# Substitutions in a minibinder against a Telmatocola sphagniphila metallophosphoesterase family protein

The target is a metallophosphoesterase family protein from Telmatocola sphagniphila.

Target sequence: MSRLTSTTKRPAHSWPGREGVPHNELARTKNALRLLRDQGAESLIHCGDLSSGSIVEVLSVLPCWFVFGNHDADEVPQLQRAAMEFGPVCLGWGGLIELGGKRLGIVHGHMSWDLRRLLDRKPDFLFSGHDHFPSDKMLRNGRRINQGALHRTDQYTVALVDLETDEVKFLPLSE

Starting binder sequence: MRRRFRDREEAFRYFLRYFEEKYEEYERDYEELLRNGEDDEDLRMILKDMRELERAYEKFLRYFRQ

The two are predicted to dock like this:
Amino acid sequence: MSRLTSTTKRPAHSWPGREGVPHNELARTKNALRLLRDQGAESLIHCGDLSSGSIVEVLSVLPCWFVFGNHDADEVPQLQRAAMEFGPVCLGWGGLIELGGKRLGIVHGHMSWDLRRLLDRKPDFLFSGHDHFPSDKMLRNGRRINQGALHRTDQYTVALVDLETDEVKFLPLSE
Amino acid sequence: MRRRFRDREEAFRYFLRYFEEKYEEYERDYEELLRNGEDDEDLRMILKDMRELERAYEKFLRYFRQ
Repeated sequence: MSRLTSTTKRPAHSWPGREGVPHNELARTKNALRLLRDQGAESLIHCGDLSSGSIVEVLSVLPCWFVFGNHDADEVPQLQRAAMEFGPVCLGWGGLIELGGKRLGIVHGHMSWDLRRLLDRKPDFLFSGHDHFPSDKMLRNGRRINQGALHRTDQYTVALVDLETDEVKFLPLSE
Repeated sequence: MRRRFRDREEAFRYFLRYFEEKYEEYERDYEELLRNGEDDEDLRMILKDMRELERAYEKFLRYFRQ
């Protein structure tokens, strides 16, 4: 059984005063992975805004594909280096992969032309994360799954996708 | 699928090709839209994405050349 999951995280925005290392982000990522593995996830898709190479390392516990988000621009080389070192596959700003007999488009969503081009390739699923709310929409060009982006005060969600049944579940993360 | 690289130079050339191929793809799309006389919004989207790619490319070069 193939199960697929993705998470999207935004760095904290415009909070004056608080420091650099996002300890909450690492802990939240580890909690998400525990939940997803308990649910039988076999692969990971991260739709961007990873913040650091440490997140890439944590994601390496399963086969993983990721893209850059709009808040990752200053970390692109470090994310690429972490991918080379720890194994997750960096798709840059977007890509199409085959997994479980399905064509999966993966993009953060902030580069609008890339998003349009992926949709034009008519994937079975398009995963994105730029919008702030999780959603599951059946489009003419395929099924679009948005895992959402979380602010510090909002609850994070992850999506669990069963590629054999096309079932999609959104799982909230508790703090 | 995961790719392993023998060394830093192989990794550099792999990711360099990604930027070059992506940029050429955008240029072809831009030229095609110009020839078709299509939506100015689409042209603006491509140019915006090309600028994001250029910014990332500049950071990529600094990281691998330092």

All structures and outcomes described here are computed predictions, and none has been measured.

## Helix 1 and the target surface around W93 and D114

Against the target, the K22L+E25S form is predicted to perform worse than the starting design, which remains the current lead. In binder helix 1, K22 forms a salt bridge with target D114, and E25 forms one with target R117. L22 instead rests against target W93, while the short S25 offers R117 only a hydrogen bond. Losing both charge pairs may outweigh the new nonpolar contact, although the two effects cannot be separated.

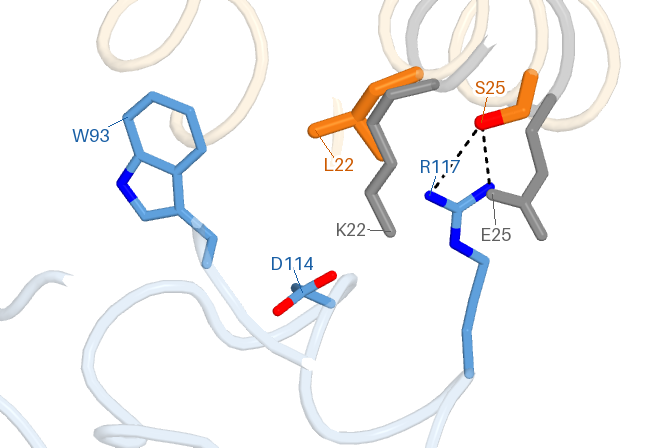
K22L+E25S is shown with the old side chains in gray, the new ones in orange and target W93, D114 and R117 in blue. Throughout, dashed lines are the polar contacts of just the one model drawn; a bond that most other predictions lack is treated as absent in the text.

Y26M on the binder lowers predicted binding relative to the current lead. The tyrosine lies against target W113 and D114 and hydrogen-bonds to D114, whereas methionine only grazes target M111. The site appears to suit a broad ring with a polar tip, and methionine supplies neither.

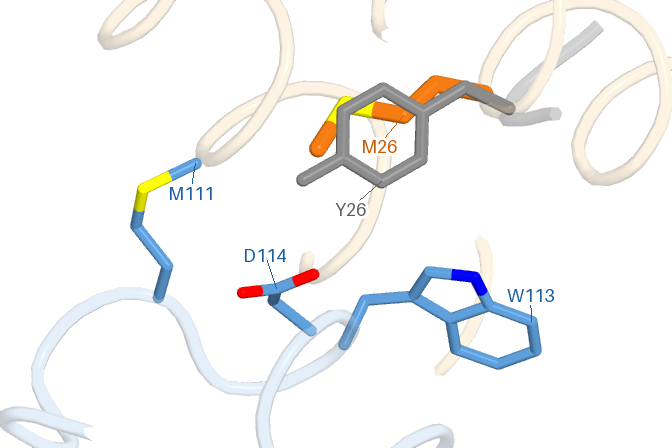
Y26M is shown with target M111, W113 and D114.

The F19L+E25Q variant is predicted to bind about as well as the current lead and is not carried forward. Leucine maintains the contact of binder F19 with target W93, and binder F15 gains one with target F68. Q25 stays against target R117 without the salt bridge, suggesting that this charge pair is dispensable here.

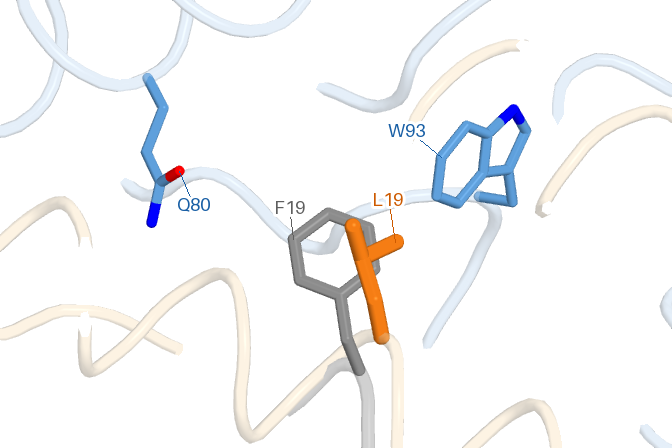
F19L is shown with target Q80 and W93.

A11M+F19H, compared with the current lead, is predicted to reduce affinity. In the lead, these helix 1 residues touch target M84 and W93, respectively. The variant cannot be placed reliably on the target, so its contacts are unknown. A polar histidine may be a poor partner for W93, but neither substitution is tested alone.

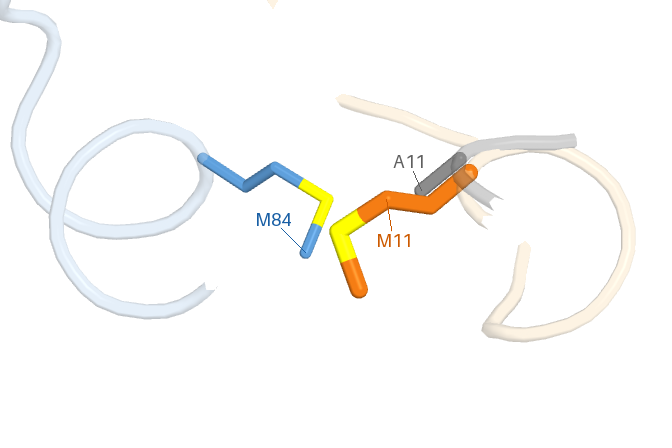
A11M is overlaid on the earlier design's pose beside target M84.

## Helix 2 and the target surface from H110 to R116 and around D74

The K22F+E52F form is predicted to perform better against the target and becomes the current lead. F22 exchanges the salt bridge to target D114 for contact with target W93. In helix 2, E52 touches only target M111, whereas F52 also reaches N70, W93 and H110. Both rings thus meet the same tryptophan, and covering this largely nonpolar patch plausibly explains their joint benefit.

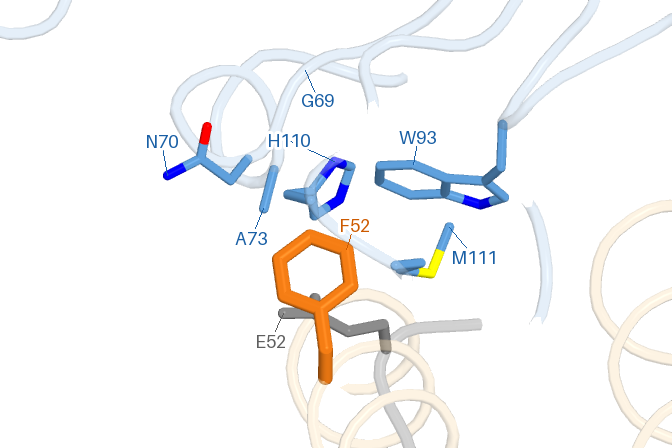
E52F is shown with target G69, N70, A73, W93, H110 and M111.

M45A+D49Q on the binder sends predicted binding far below that of the current lead. In helix 2, M45 lies against target S112, W113 and R116, while D49 hydrogen-bonds to the target backbone at S112, W113 and D114. The variant has no dependable modelled placement. A carboxylate is well suited to a run of backbone NH groups, so the longer, neutral glutamine may disrupt an anchor as alanine removes nearby packing.

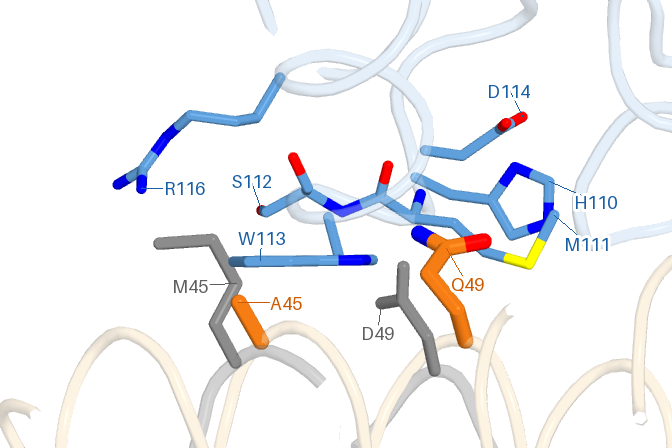
M45A+D49Q is overlaid on the earlier design's pose beside target H110 through D114 and R116.

The M45D variant is expected to bind about as well as the current lead, which retains M45. Aspartate keeps the contact with target S112, loses that with W113 and forms a salt bridge with R116. The new charge pair may offset the lost packing. Methionine is apparently not essential here, which hints that D49Q contributes to the preceding loss.

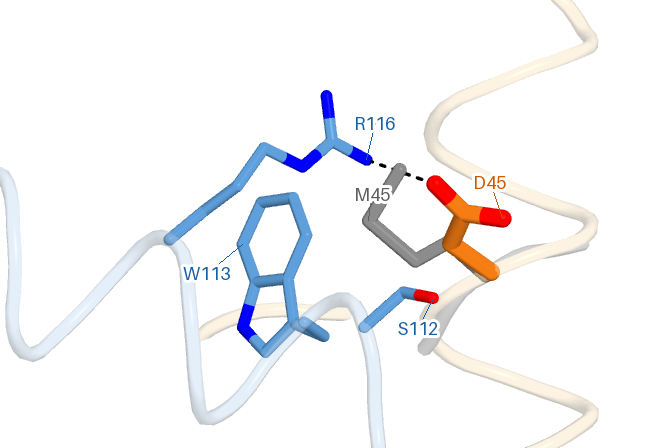
M45D is shown with target S112, W113 and R116.

I46V+K59H, compared with the current lead, is predicted to reduce affinity sharply. Binder position 46 touches target W113 with either side chain. Farther along helix 2, K59 contacts target A73 and forms a salt bridge with D74, whereas the shorter, mostly neutral histidine loses A73 and hydrogen-bonds to D74. Binder Y18 also loses its packing and backbone hydrogen bond with target W93. These losses may together account for the drop, but neither substitution is isolated.

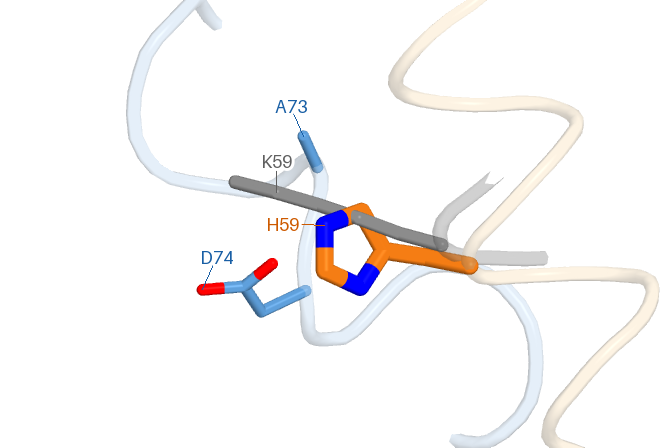
K59H is shown with target A73 and D74.

## The N-terminal edge and the central hydrophobic patch

Against the target, the R3Q+F52Y form is predicted to perform worse than the current lead. In the binder's N-terminal loop, R3 only brushes target M84, and Q3 makes no lasting contact. Y52 retains target W93, H110 and M111 and adds a hydrogen bond to H110, but loses N70. Binder A56 and K59 also lose contact with target W93 and A73, respectively. Accommodating the hydroxyl may shift helix 2, though an effect of R3Q cannot be excluded.

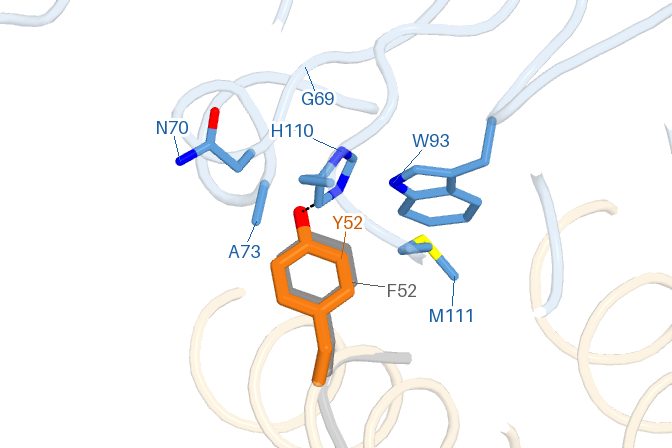
F52Y is shown with target G69, N70, A73, W93, H110 and M111.

A11Q on the binder raises predicted binding, and this variant becomes the current lead. In the preceding lead, A11, early in helix 1, has no stable contact with the target. Glutamine is long enough to hydrogen-bond to the backbone of target P77. The adjoining binder loop also engages: R3 forms a backbone hydrogen bond with target E85, R4 forms a salt bridge with it, and F5 meets target Q80. The amide appears to secure this edge of the interface.

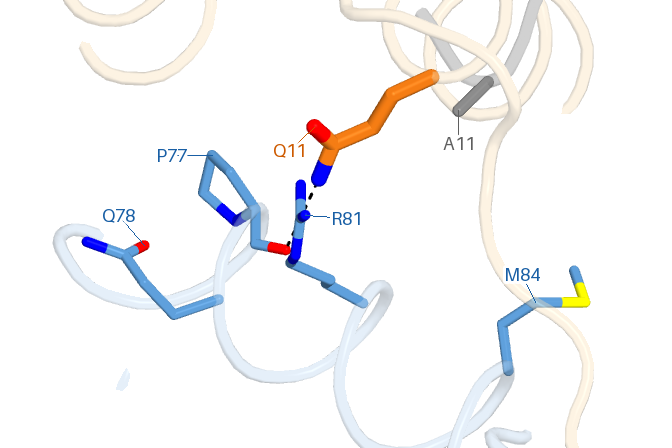
A11Q is shown with target P77, Q78, R81 and M84.

The F52V variant is predicted to bind less well than the current lead. Valine reaches only target M111, giving up N70, W93 and H110, and binder Y18 loses its hydrogen bond to the W93 backbone. New contacts along helix 1 evidently do not compensate. This single substitution supports the value of a large ring at position 52.

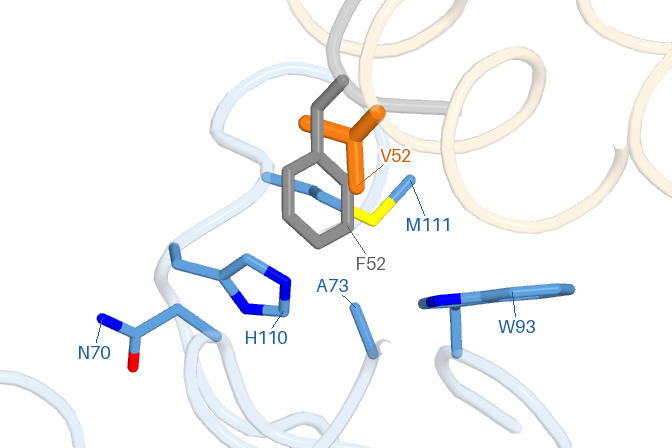
F52V is shown with target N70, A73, W93, H110 and M111.

R4P+Y26M, compared with the current lead, is predicted to reduce affinity. Proline removes the loop's salt bridge to target E85 and only skims M84, and the backbone hydrogen bond from binder R3 to E85 also disappears. M26 keeps target W113 but lacks the tyrosine's contacts with M111 and R117 and its hydrogen bond to the D114 backbone. The result agrees with that of Y26M alone, leaving the proline's share uncertain.

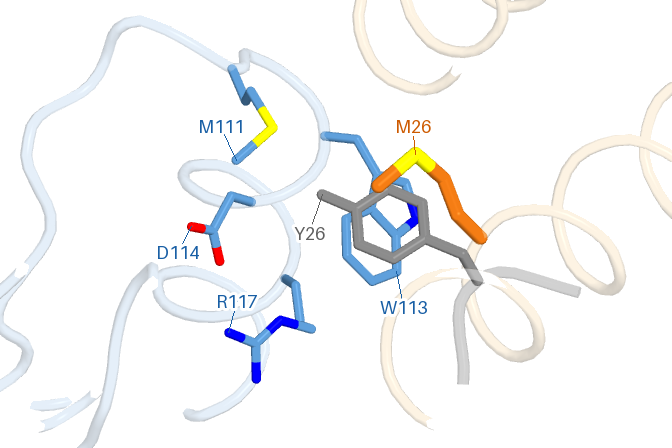
Y26M is shown with target M111, W113, D114 and R117.

The K59Y form is predicted to perform on a par with the current lead and is not retained. Tyrosine lies against target A73 and D74, as lysine does, but without the salt bridge, and binder F52 gains contact with A73. A positive charge at position 59 therefore seems optional. Reaching A73, which the histidine in I46V+K59H does not, may matter more.

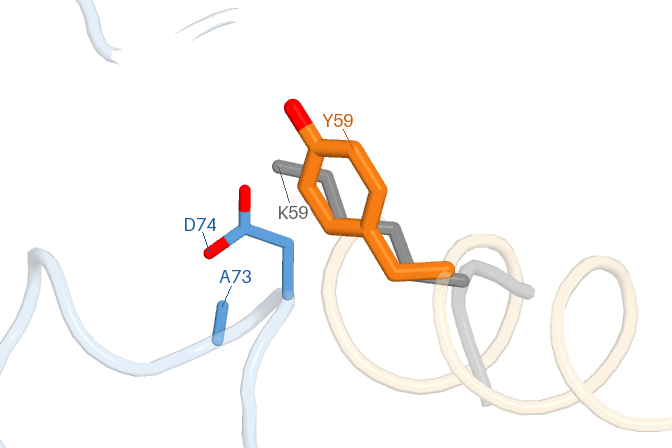
K59Y is shown with target A73 and D74.

L33I+L53V on the binder weakens predicted binding relative to the current lead. Position 33 in helix 1 still touches target W113, and position 53 in helix 2 still touches W93 and M111, so the local contacts do not explain the result. Both new residues are beta-branched and generally less favorable in helices than leucine. A small shift in the binder could underlie the loop's lost contacts with target Q80 and E85.

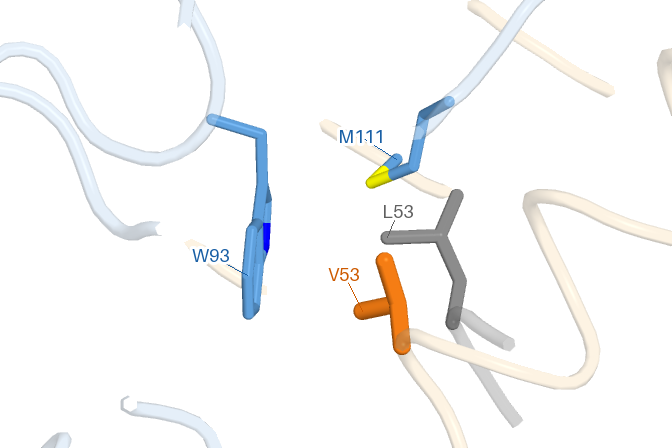
L53V is shown with target W93 and M111.

## The target helix from V76 to M84 and neighboring W93

The F15L+I46V variant is predicted to bind the target better and becomes the current lead. In helix 1, L15 keeps the phenylalanine's contacts with target V76 and Q80 and adds P77, while V46 stays against target W113. Binder Q11 gains a hydrogen bond to Q80 and binder F19 regains V76 and W93, although some contacts elsewhere lapse. The smaller leucine may let helix 1 settle more closely, but the gain belongs to the pair. I46V occurs both here and in the sharp loss with K59H, showing how little a double substitution says about either member.

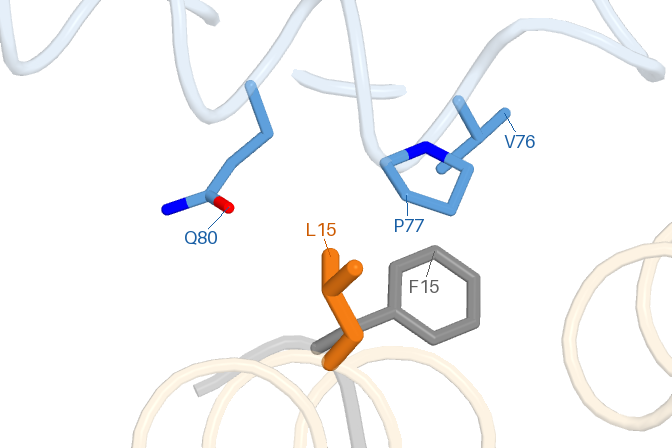
F15L is shown with target V76, P77 and Q80.

L53I is predicted to preserve affinity, and the current lead is unchanged. Isoleucine keeps target M111 but loses W93, as does binder F19, while binder F22 gains M111. The hydrophobic cluster seems able to redistribute its contacts around a side chain of the same size.

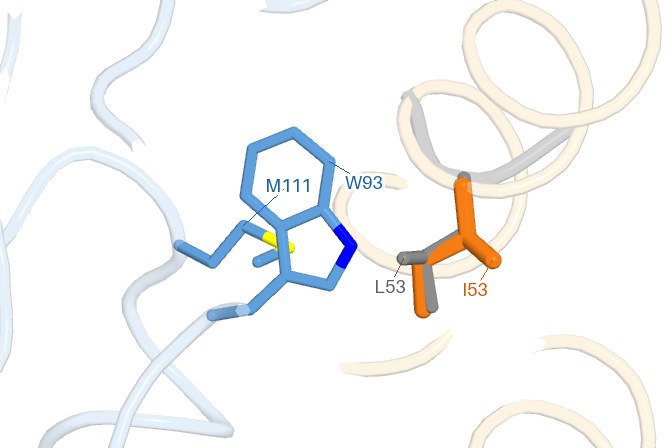
L53I is shown with target W93 and M111.

Against the target, the F5I+F19Y form is expected to match the current lead and is not carried forward. Binder loop residue F5 rests on target Q80 and M84, and F19 rests on target V76 and W93. Both replacements make only glancing contact with these surfaces, while binder F22 gains target M111. The contacts do not readily explain the even result, but both positions appear tolerant.

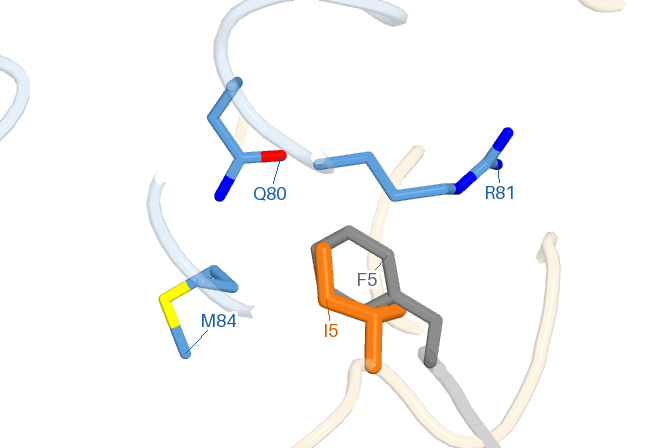
F5I is shown with target Q80, R81 and M84.

Y18F+L53F on the binder greatly lowers predicted binding relative to the current lead. Without its hydroxyl, helix 1 residue 18 cannot hydrogen-bond to the backbone of target W93, and the ring leaves W93 to lie against target F68, Q80 and G92. F53 keeps W93 but loses target M111, and binder F5 and Q11 lose their interactions with Q80. The missing hydrogen bond, crowding by the larger residue 53, or both may be responsible.

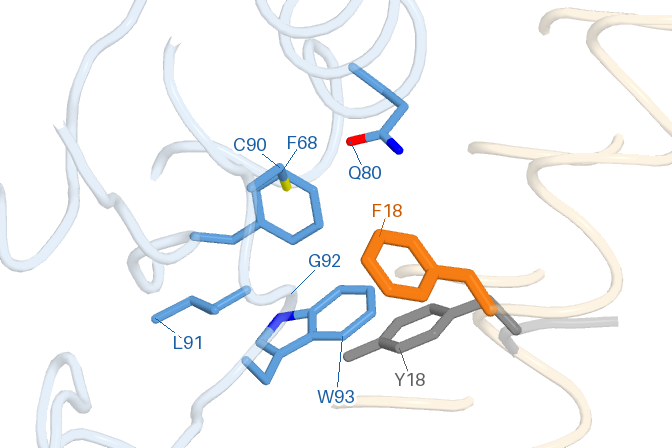
Y18F is shown with target F68, Q80, C90, L91, G92 and W93.

## The complete interface

The best design carries A11Q+F15L+K22F+I46V+E52F. It is predicted to bind far better than the starting design, and its interface is modelled with confidence.

Final binder sequence: MRRRFRDREEQFRYLLRYFEEFYEEYERDYEELLRNGEDDEDLRMVLKDMRFLERAYEKFLRYFRQ

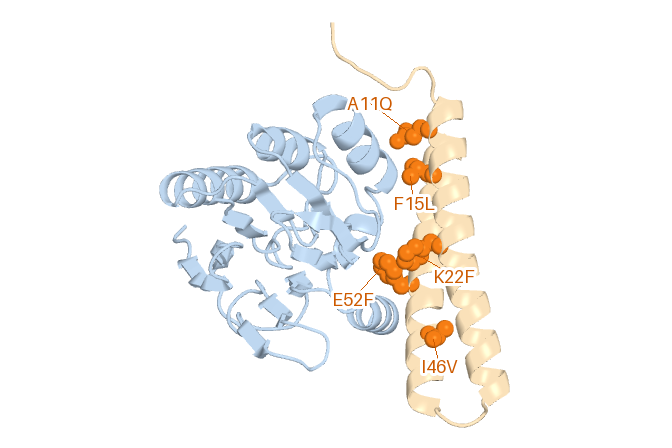
The final complex is shown with the target in pale blue, the binder in pale orange and side chains that differ from the start as orange spheres.

The predictions favor a binder that covers two target tryptophans. Around W93 and nearby M111, they favor phenylalanines at binder positions 22 and 52, leucine or isoleucine at 53, and a largely nonpolar residue at 19. Around W113, they favor tyrosine at binder position 26, supported by aliphatic residues at 33 and 46. Hydrogen bonds to the target backbone appear to position these patches, with binder Q11 reaching P77, Y18 reaching W93, Y26 reaching D114, and D49 reaching S112 through D114. Single substitutions support Q11, Y26 and F52, whereas the evidence for L15, Y18, F22 and D49 comes from pairs.

At the rim, the favored design places L15 against target V76, P77 and Q80, and acidic residues opposite target R116 and R117. Binder positions 5, 25, 45 and 59 allow some variation, and the salt bridges from 25 and 59 appear replaceable. The predictions disfavor methionine at 26 and valine at 52. With less certainty, they also argue against removing the Y18 hydroxyl or the D49 carboxylate, adding a hydroxyl at 52, changing the size of residue 53, and placing histidine at 19 or 59.